Biochemist: Which surface does this 72-residue minibinder cover on its target, a hemerythrin-like domain-containing protein from Gammaproteobacteria?

The target sequence is: MSVKYTYWEWNNSLSLGISAIDSQHRRIVDYINELETARIANDKIGISQVLIGLIDYTMTHFAFEEELMQLGDYPYLNAHRQSHESFTKRINHYVEQHENGVDISRKLLSELKLWLSEHISRDDKHYVPYVKKCITQDWLSNTLAKFSTLNMFSLNN

The starting binder is: SEEAEELEEEIRNLERVLKMLERLLRRFERFLAGGGLTDSQRRHIRDGIDVAEDLIKTVESPLREARRRLRQ

Predicted starting complex, target first:
């Protein structure tokens, strides 16, 4: 009997309309889907590699996002940072559990997907107007999007 | 004039982006200084530093040009 699973597909409800951020969020969706694939395959090394890659990618993604919020004078930046710190602590806890032989459950993965979906669609959406008023030129938006094409972590090893 | 006001706004926005990139660069440098990173992580952070430095140069040129045009 096969185990059914549902991949997280990118859709426009996740789009914030900031090219650099949308591209980075697409990469996070990819990490989550690769974690599910490795979990289903019982690929212990693959799970570890994806979790570490996710930590590394979100570390730099959160830094980029927070500096954008600072650029826009977003008044709730400190609360947003705390949300990012809470996520980072949670992922590090998963890595420790996995290194100690605890399997990543489908329930745990679903909770991660839900947290990220709500963070992007609600919390991140609030800062968008503050950032967009400062980055009004297409060439500048495209220039900043170069961070989105930078492979901060390669899944190829 | 309307042209001068547009140039002044462009200059302010470019300066904001430069400050953002400089803060990001310093954050990446602090990640490297903090320790506990693998060689792969260090490489990826250094790549981010290189991108930030390139973007700073990319923004500085139009900023100099906008400042020159404001002065005539």
């Amino acid at each position: 009997m096969s185990v059914k699973y549902t991949y997280w597909e990118w859709n426009n409800s996740l789009s914030l309309g900031i090219s650099a951020i949308d591209s980075q969020h697409r990469r996070i969706v990819d990490y989550i889907n690769e974690l599910e694939t490795a979990r289903i395959a019982n690929d212990k090394i693959g799970i570890s590699q994806v979790l570490i890659g996710l930590i590394d990618y979100t570390m730099t993604h959160f830094a980029f996002e927070e500096e954008l919020m600072q650029l826009g004078d977003y008044p709730y930046l400190n609360a947003h940072r705390q949300s990012h710190e809470s996520f980072t602590k949670r992922i590090n806890h998963y890595v420790e559990q996995h290194e100690n032989g605890v399997d990543i459950s489908r329930k745990l993965l679903s909770e991660l997907k839900l947290w990220l979906s709500e963070h992007i669609s609600r919390d991140d959406k609030h800062y968008v107007p503050y950032v967009k008023k400062c980055i009004t030129q297409d060439w500048l938006s495209n220039t900043l999007a170069k961070f989105s094409t930078l492979n901060m972590f390669s899944l190829n090893n | 004039s309307e042209e001068a006001e547009e140039l002044e706004e462009e200059i302010r926005n470019l300066e904001r982006v430069l400050k953002m990139l400089e803060r990001l660069l310093r954050r990446f440098e602090r990640f490297l200084a903090g320790g506990g990173l693998t060689d792969s992580q260090r490489r990826h952070i250094r790549d981010g530093i290189d991108v930030a430095e390139d973007l700073i140069k990319t923004v500085e040129s139009p900023l100099r040009e906008a400042r020159r045009r404001l002065r005539q």

Structural biologist: Its two helices cover a mostly helical, hydrophobic patch including the target's Phe64, Leu71, Trp139 and Phe147, bordered by acidic Asp56, Glu66 and Glu67. All structures and binding changes here are computed, not measured.

Biochemist: Each variant is compared with the parent sequence, the best binder so far. Which way does E10D+F28L+V51S shift affinity?

Structural biologist: Sharply downward, in the prediction. Binder Leu28 keeps target Phe147 but loses the old ring's contacts with Thr60 and Met152, while binder Ser51 loses target Leu150. Binder position 10 still only grazes target Gln137. The smaller side chains probably leave hydrophobic surface uncovered.

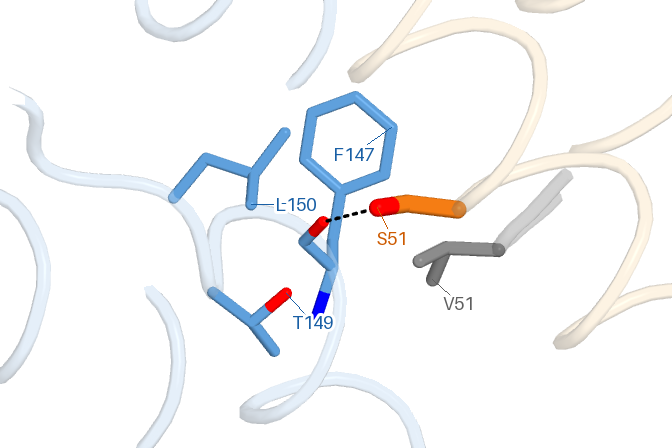
V51S beside target Phe147, Thr149 and Leu150, with the old side chain gray, the new one orange and target residues blue. In every panel, a dashed line is a polar contact in that particular model; the description keeps to bonds found in a majority of the models.

Biochemist: If the binder carried V17W+G48A, would binding get stronger?

Structural biologist: Yes, it is predicted to, and both mutations enter the parent sequence. Binder Val17 touches target Leu71 and Leu140; tryptophan adds Leu68, Cys134, Ile135 and Leu144, and hydrogen-bonds to the Cys134 backbone. Its broad ring and NH donor seem well suited to this pocket. Binder Ala48 makes little contact but may steady its helix, so the credit cannot be divided.

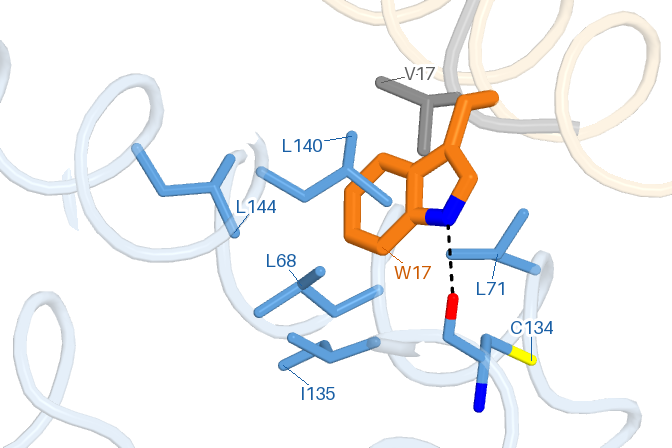
V17W among target Leu68, Leu71, Cys134, Ile135, Leu140 and Leu144.

Biochemist: Does R27E+Q41I retain less affinity than the parent sequence?

Structural biologist: Yes, far less is expected, and no reliable binding arrangement emerges. In the parent, binder Arg27 forms salt bridges with target Glu66 and Glu67, and binder Gln41 hydrogen-bonds to target Asp56. Glutamate would likely be repelled, and isoleucine cannot supply that hydrogen bond.

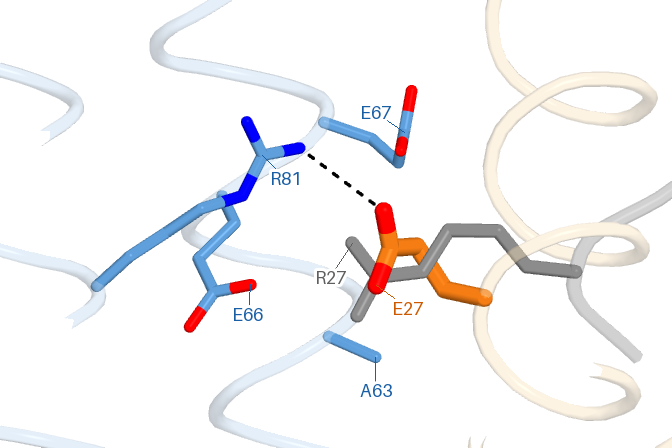
R27E near target Ala63, Glu66, Glu67 and Arg81.

Biochemist: Where does R16L+R43D+V51I move affinity?

Structural biologist: Predicted affinity is about unchanged, so the parent stays. Binder Leu16 gives up arginine's hydrogen bond to the target's Leu71 backbone, while binder Ile51 adds target Leu150 to Lys146 and Phe147. These effects may offset each other. Binder position 43 has no lasting contact either way.

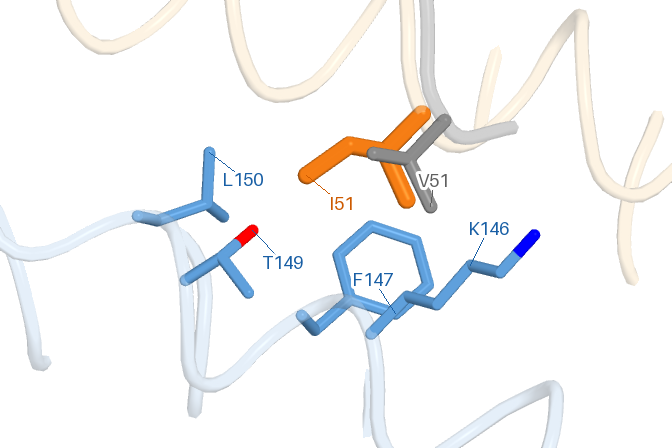
V51I beside target Lys146, Phe147 and Leu150.

Biochemist: Would N13K+R16Y+D54F strengthen binding?

Structural biologist: No, modelled binding weakens greatly, and the binder's placement is uncertain. The parent's Asn13 hydrogen-bonds to target Cys134 and Thr136, its Arg16 to target Leu71, and its Asp54 pairs with target Lys146. Disturbing these polar links together may be too costly.

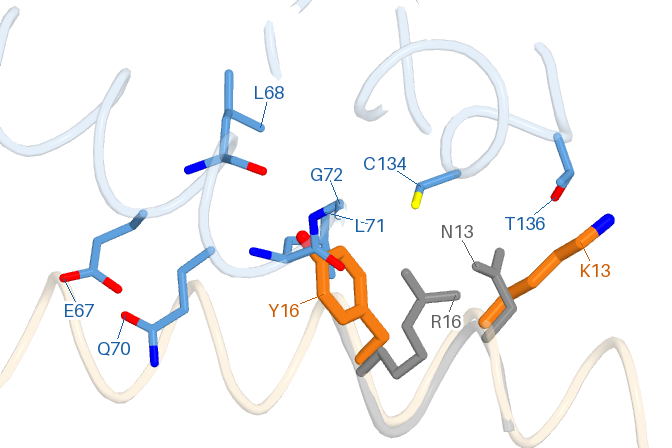
R16Y and N13K, overlaid on the parent's pose, near target Leu71, Cys134 and Thr136.

Biochemist: Does L14F+Q41E hold the target less tightly than the parent?

Structural biologist: Yes, much less, by prediction. Binder Phe14 rests against target Trp139, as leucine does. Binder Glu41, however, replaces a hydrogen bond to target Asp56 with a neighboring negative charge, making repulsion the likelier explanation.

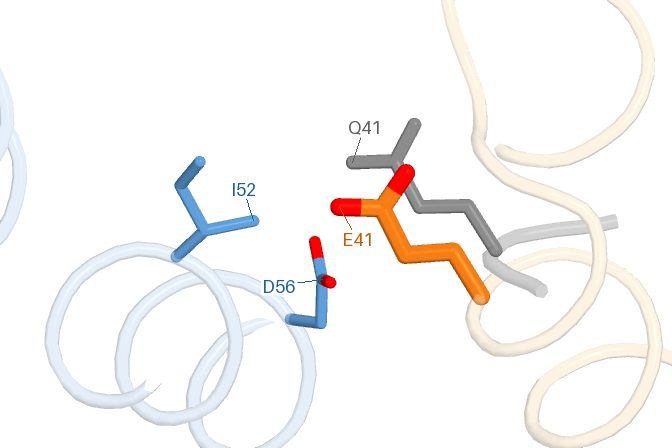
Q41E beside target Ile52 and Asp56.

Biochemist: Predict the direction for W17L+R23Y+D54Y.

Structural biologist: Downward; affinity likely drops steeply. Binder Leu17 retains only target Leu140 from the tryptophan's pocket. The binder's new tyrosines also forfeit salt bridges, position 23 with target Glu67 and position 54 with target Lys146. Lost packing and charge pairing could both contribute.

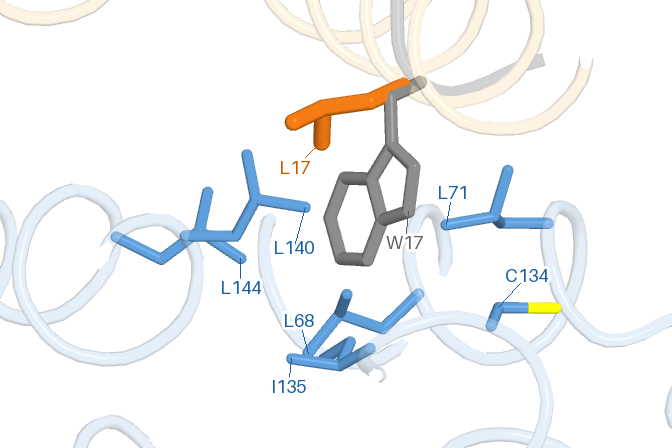
W17L among target Leu68, Leu71, Cys134 and Leu140.

Biochemist: With R16Y+H44D, would the binder grip harder?

Structural biologist: No, computed binding is far weaker, with no dependable pose. The parent's His44 lies against target Asp56 and hydrogen-bonds to Thr60, so aspartate would probably put acid against acid. Binder Arg16's hydrogen bond to the target backbone may go too.

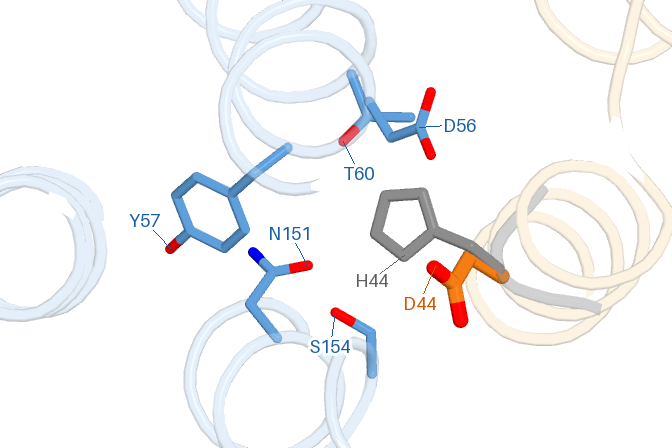
H44D, overlaid on the parent's pose, near target Asp56, Tyr57 and Thr60.

Biochemist: Does E10D+F31L+L55R keep less affinity than the parent?

Structural biologist: Yes, much less is predicted, and the new contacts are uncertain. Binder Leu55 normally sits on target Thr143 and Phe147, where burying a charge would likely be expensive. Shrinking binder Phe31 could also loosen packing on target Met59 and Ala63.

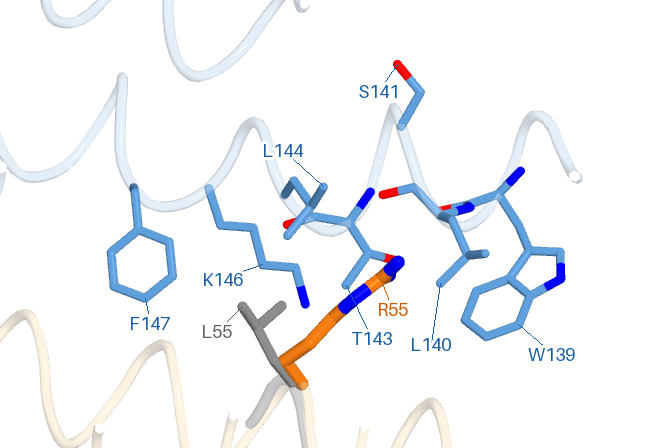
L55R, overlaid on the parent's pose, near target Thr143, Lys146 and Phe147.

Biochemist: How does affinity shift with M20R+F31I+H44L?

Structural biologist: It likely falls a long way, and the binder finds no convincing position. The parent's Met20 nestles among target Phe64, Glu67, Leu68 and Leu71, a largely oily setting that probably disfavors arginine. The binder also gives up its Phe31 ring and the histidine that hydrogen-bonds to target Thr60.

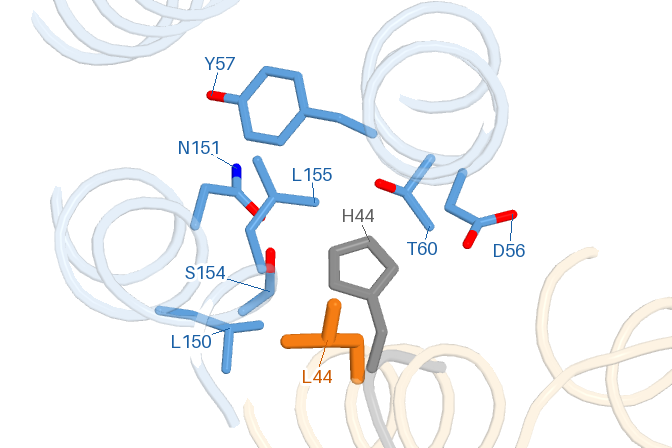
H44L, overlaid on the parent's pose, near target Asp56, Tyr57 and Thr60.

Biochemist: Would carrying M20F+R23L+I45F tighten binding?

Structural biologist: No, predicted binding stays about the same, and the parent is kept. Binder Phe20 holds methionine's contacts except target Leu71, and binder Leu23 loses the salt bridge to target Glu67. Binder Phe45 extends from target Met59 onto Asp56 and Thr60, perhaps compensating.

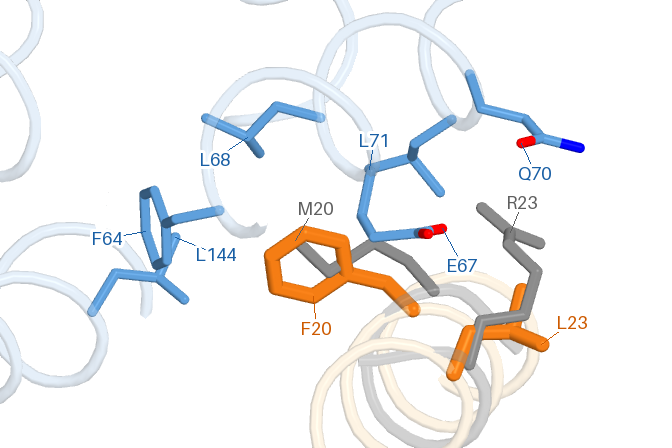
M20F and R23L beside target Phe64, Glu67, Leu68 and Gln70.

Biochemist: Is less affinity left after F28A+F31W?

Structural biologist: Yes, far less in the model, which gives no trustworthy pose. Alanine probably leaves a gap where binder Phe28 meets target Thr60 and Phe147. Binder Trp31 might crowd target Met59 and Ala63, though its separate effect is unknown.

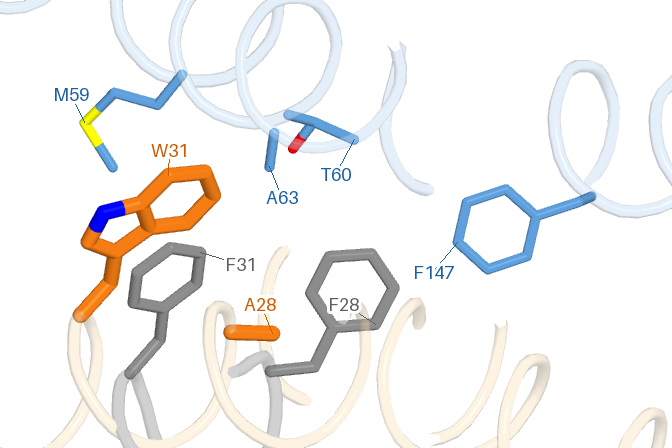
F31W and F28A near target Met59, Thr60, Ala63 and Phe147.

Biochemist: In which direction does W17V+F31R+A48H take affinity?

Structural biologist: Far downward, by prediction, and the binder shifts. Its Val17 keeps only target Leu140, and its Met20 loses target Phe64 and Leu68. Binder Arg31 gains a salt bridge to target Asp56, and binder His48 presses on target Thr60, Phe147 and Leu150. Those additions apparently cannot replace the original fit.

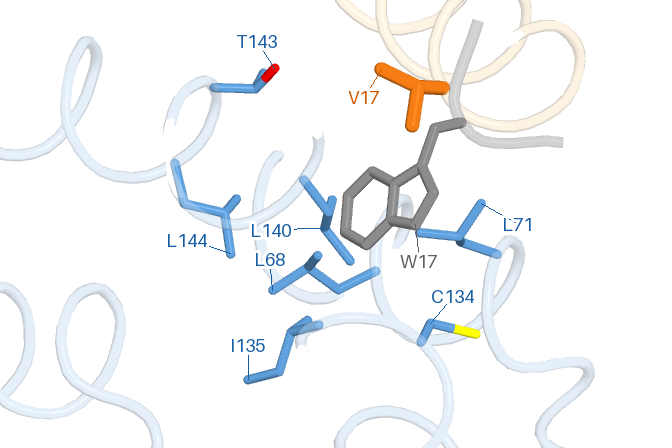
W17V among target Leu68, Leu71, Ile135 and Leu140.

Biochemist: If the binder had R23Y+F28Q+I45L, would it bind more strongly?

Structural biologist: No, it is expected to bind much more weakly, with its orientation unresolved. Glutamine removes the binder ring facing target Phe147, a plausible cause. Binder Arg23's salt bridge goes too, although the Leu23 variant tolerates that loss. How binder Leu45 meets target Met59 is unclear.

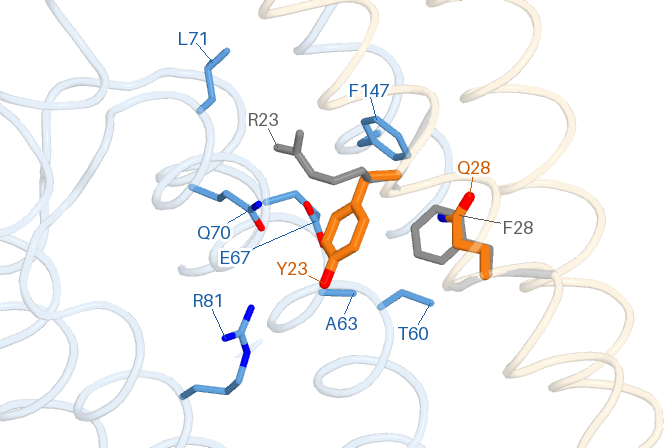
F28Q and R23Y, overlaid on the parent's pose, near target Thr60, Glu67 and Phe147.

Biochemist: Does R23K+A48I retain less affinity than the parent sequence?

Structural biologist: Yes, computed affinity is far lower, without a reliable complex to inspect. Lysine preserves the positive charge facing target Glu67, so suspicion falls more on binder Ile48. Its branched side chain may not fit beside target Thr60 and Leu150.

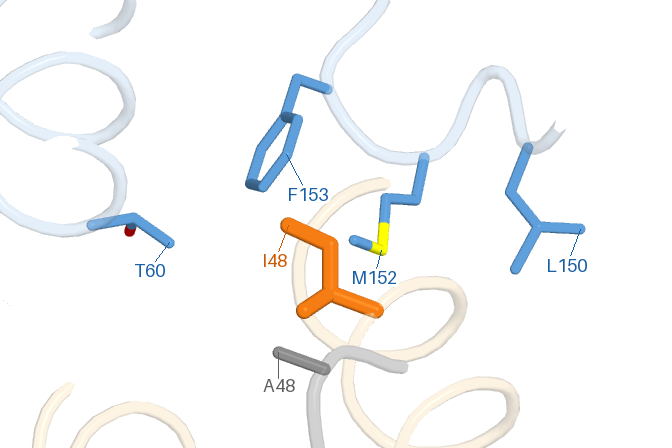
A48I near target Thr60, Leu150, Met152 and Phe153.

Biochemist: Which way does affinity go with L24K+F31Y+P62V?

Structural biologist: It likely drops sharply, and the docking is uncertain. The parent's Leu24 sits among target Ala63, Phe64, Glu67 and Phe147, where lysine would probably bury its charge. Binder Phe31 and Pro62, the latter against target Trp139, change too, so the cause may be shared.

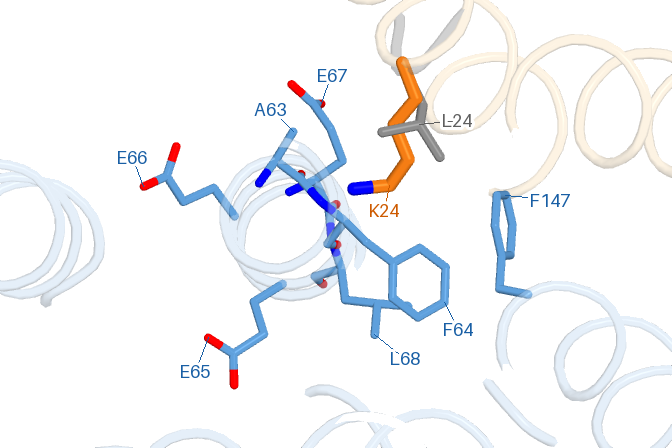
L24K, overlaid on the parent's pose, among target Ala63, Phe64, Glu67 and Phe147.

Biochemist: Would N13H+F28Y+Q41R make binding stronger?

Structural biologist: Yes, stronger binding is predicted, and this becomes the parent sequence. Binder His13 keeps the hydrogen bonds to target Cys134 and Thr136 and adds packing on Cys134. Binder Tyr28 preserves the ring's contacts while hydrogen-bonding to the target's Thr60 backbone. Binder Arg41 forms a salt bridge with target Asp56 and reaches Met59. Each builds on an existing interaction, and any could contribute.

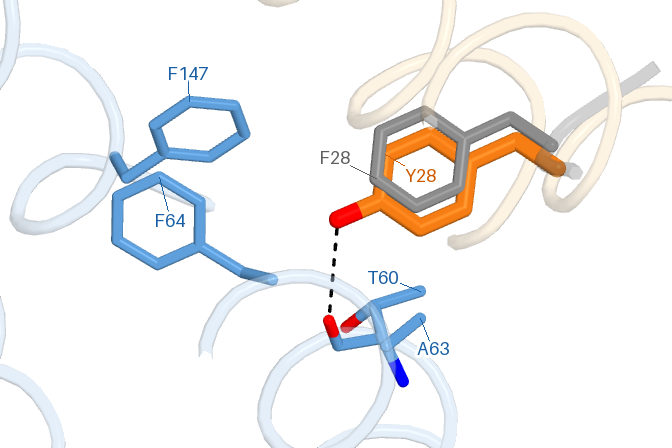
F28Y beside target Thr60, Ala63, Phe64 and Phe147.

Biochemist: Does D47Q+V51L hold less affinity than that parent?

Structural biologist: No, modelled affinity is about equal, so neither mutation is kept. Binder Gln47 makes firmer contact with target Asn151, while binder Leu51 loses target Lys146 but retains Phe147 and Leu150. This edge seems to tolerate modest changes.

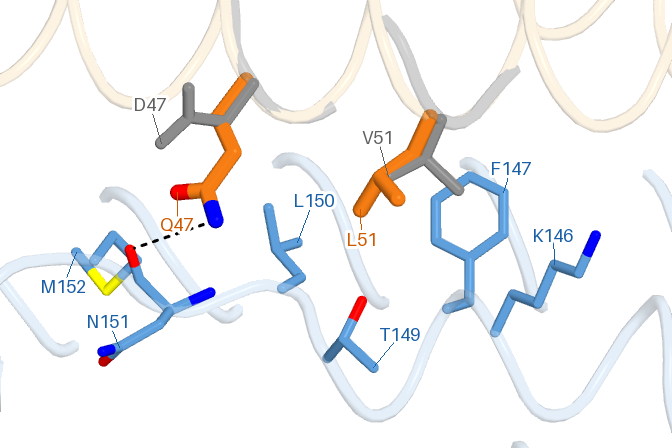
V51L and D47Q near target Lys146, Phe147, Leu150 and Asn151.

Biochemist: Which design is best overall?

Structural biologist: The one carrying N13H+V17W+F28Y+Q41R+G48A, predicted to bind far better than the start, with a confidently modelled interface.

Its sequence is: SEEAEELEEEIRHLERWLKMLERLLRRYERFLAGGGLTDSRRRHIRDAIDVAEDLIKTVESPLREARRRLRQ

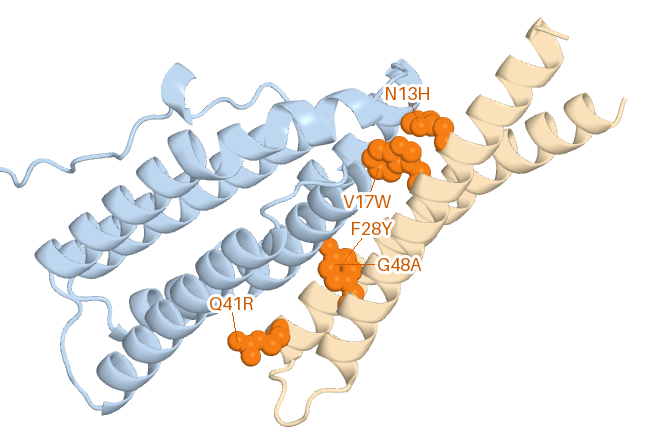
The final complex, with the target pale blue, the binder pale orange and side chains that differ from the start as orange spheres.

Biochemist: What does this target want from a binder?

Structural biologist: The predictions favor a well-filled hydrophobic center, though mutations come in groups, so individual preferences are inferred. On the binder, that means tryptophan at 17, an aromatic ring at 28, leucine at 24 and 55, phenylalanine at 31, and nonpolar side chains at 20, 45 and 51, where there is more latitude.

Around that center, they favor binder Arg27 and Arg41 facing the target's acids, binder Asp54 facing target Lys146, and hydrogen-bonding histidines at binder positions 13 and 44. They argue against acids at binder positions 27, 41 and 44, charges at 20, 24 and 55, smaller side chains at 17 and 28, and bulk at 48.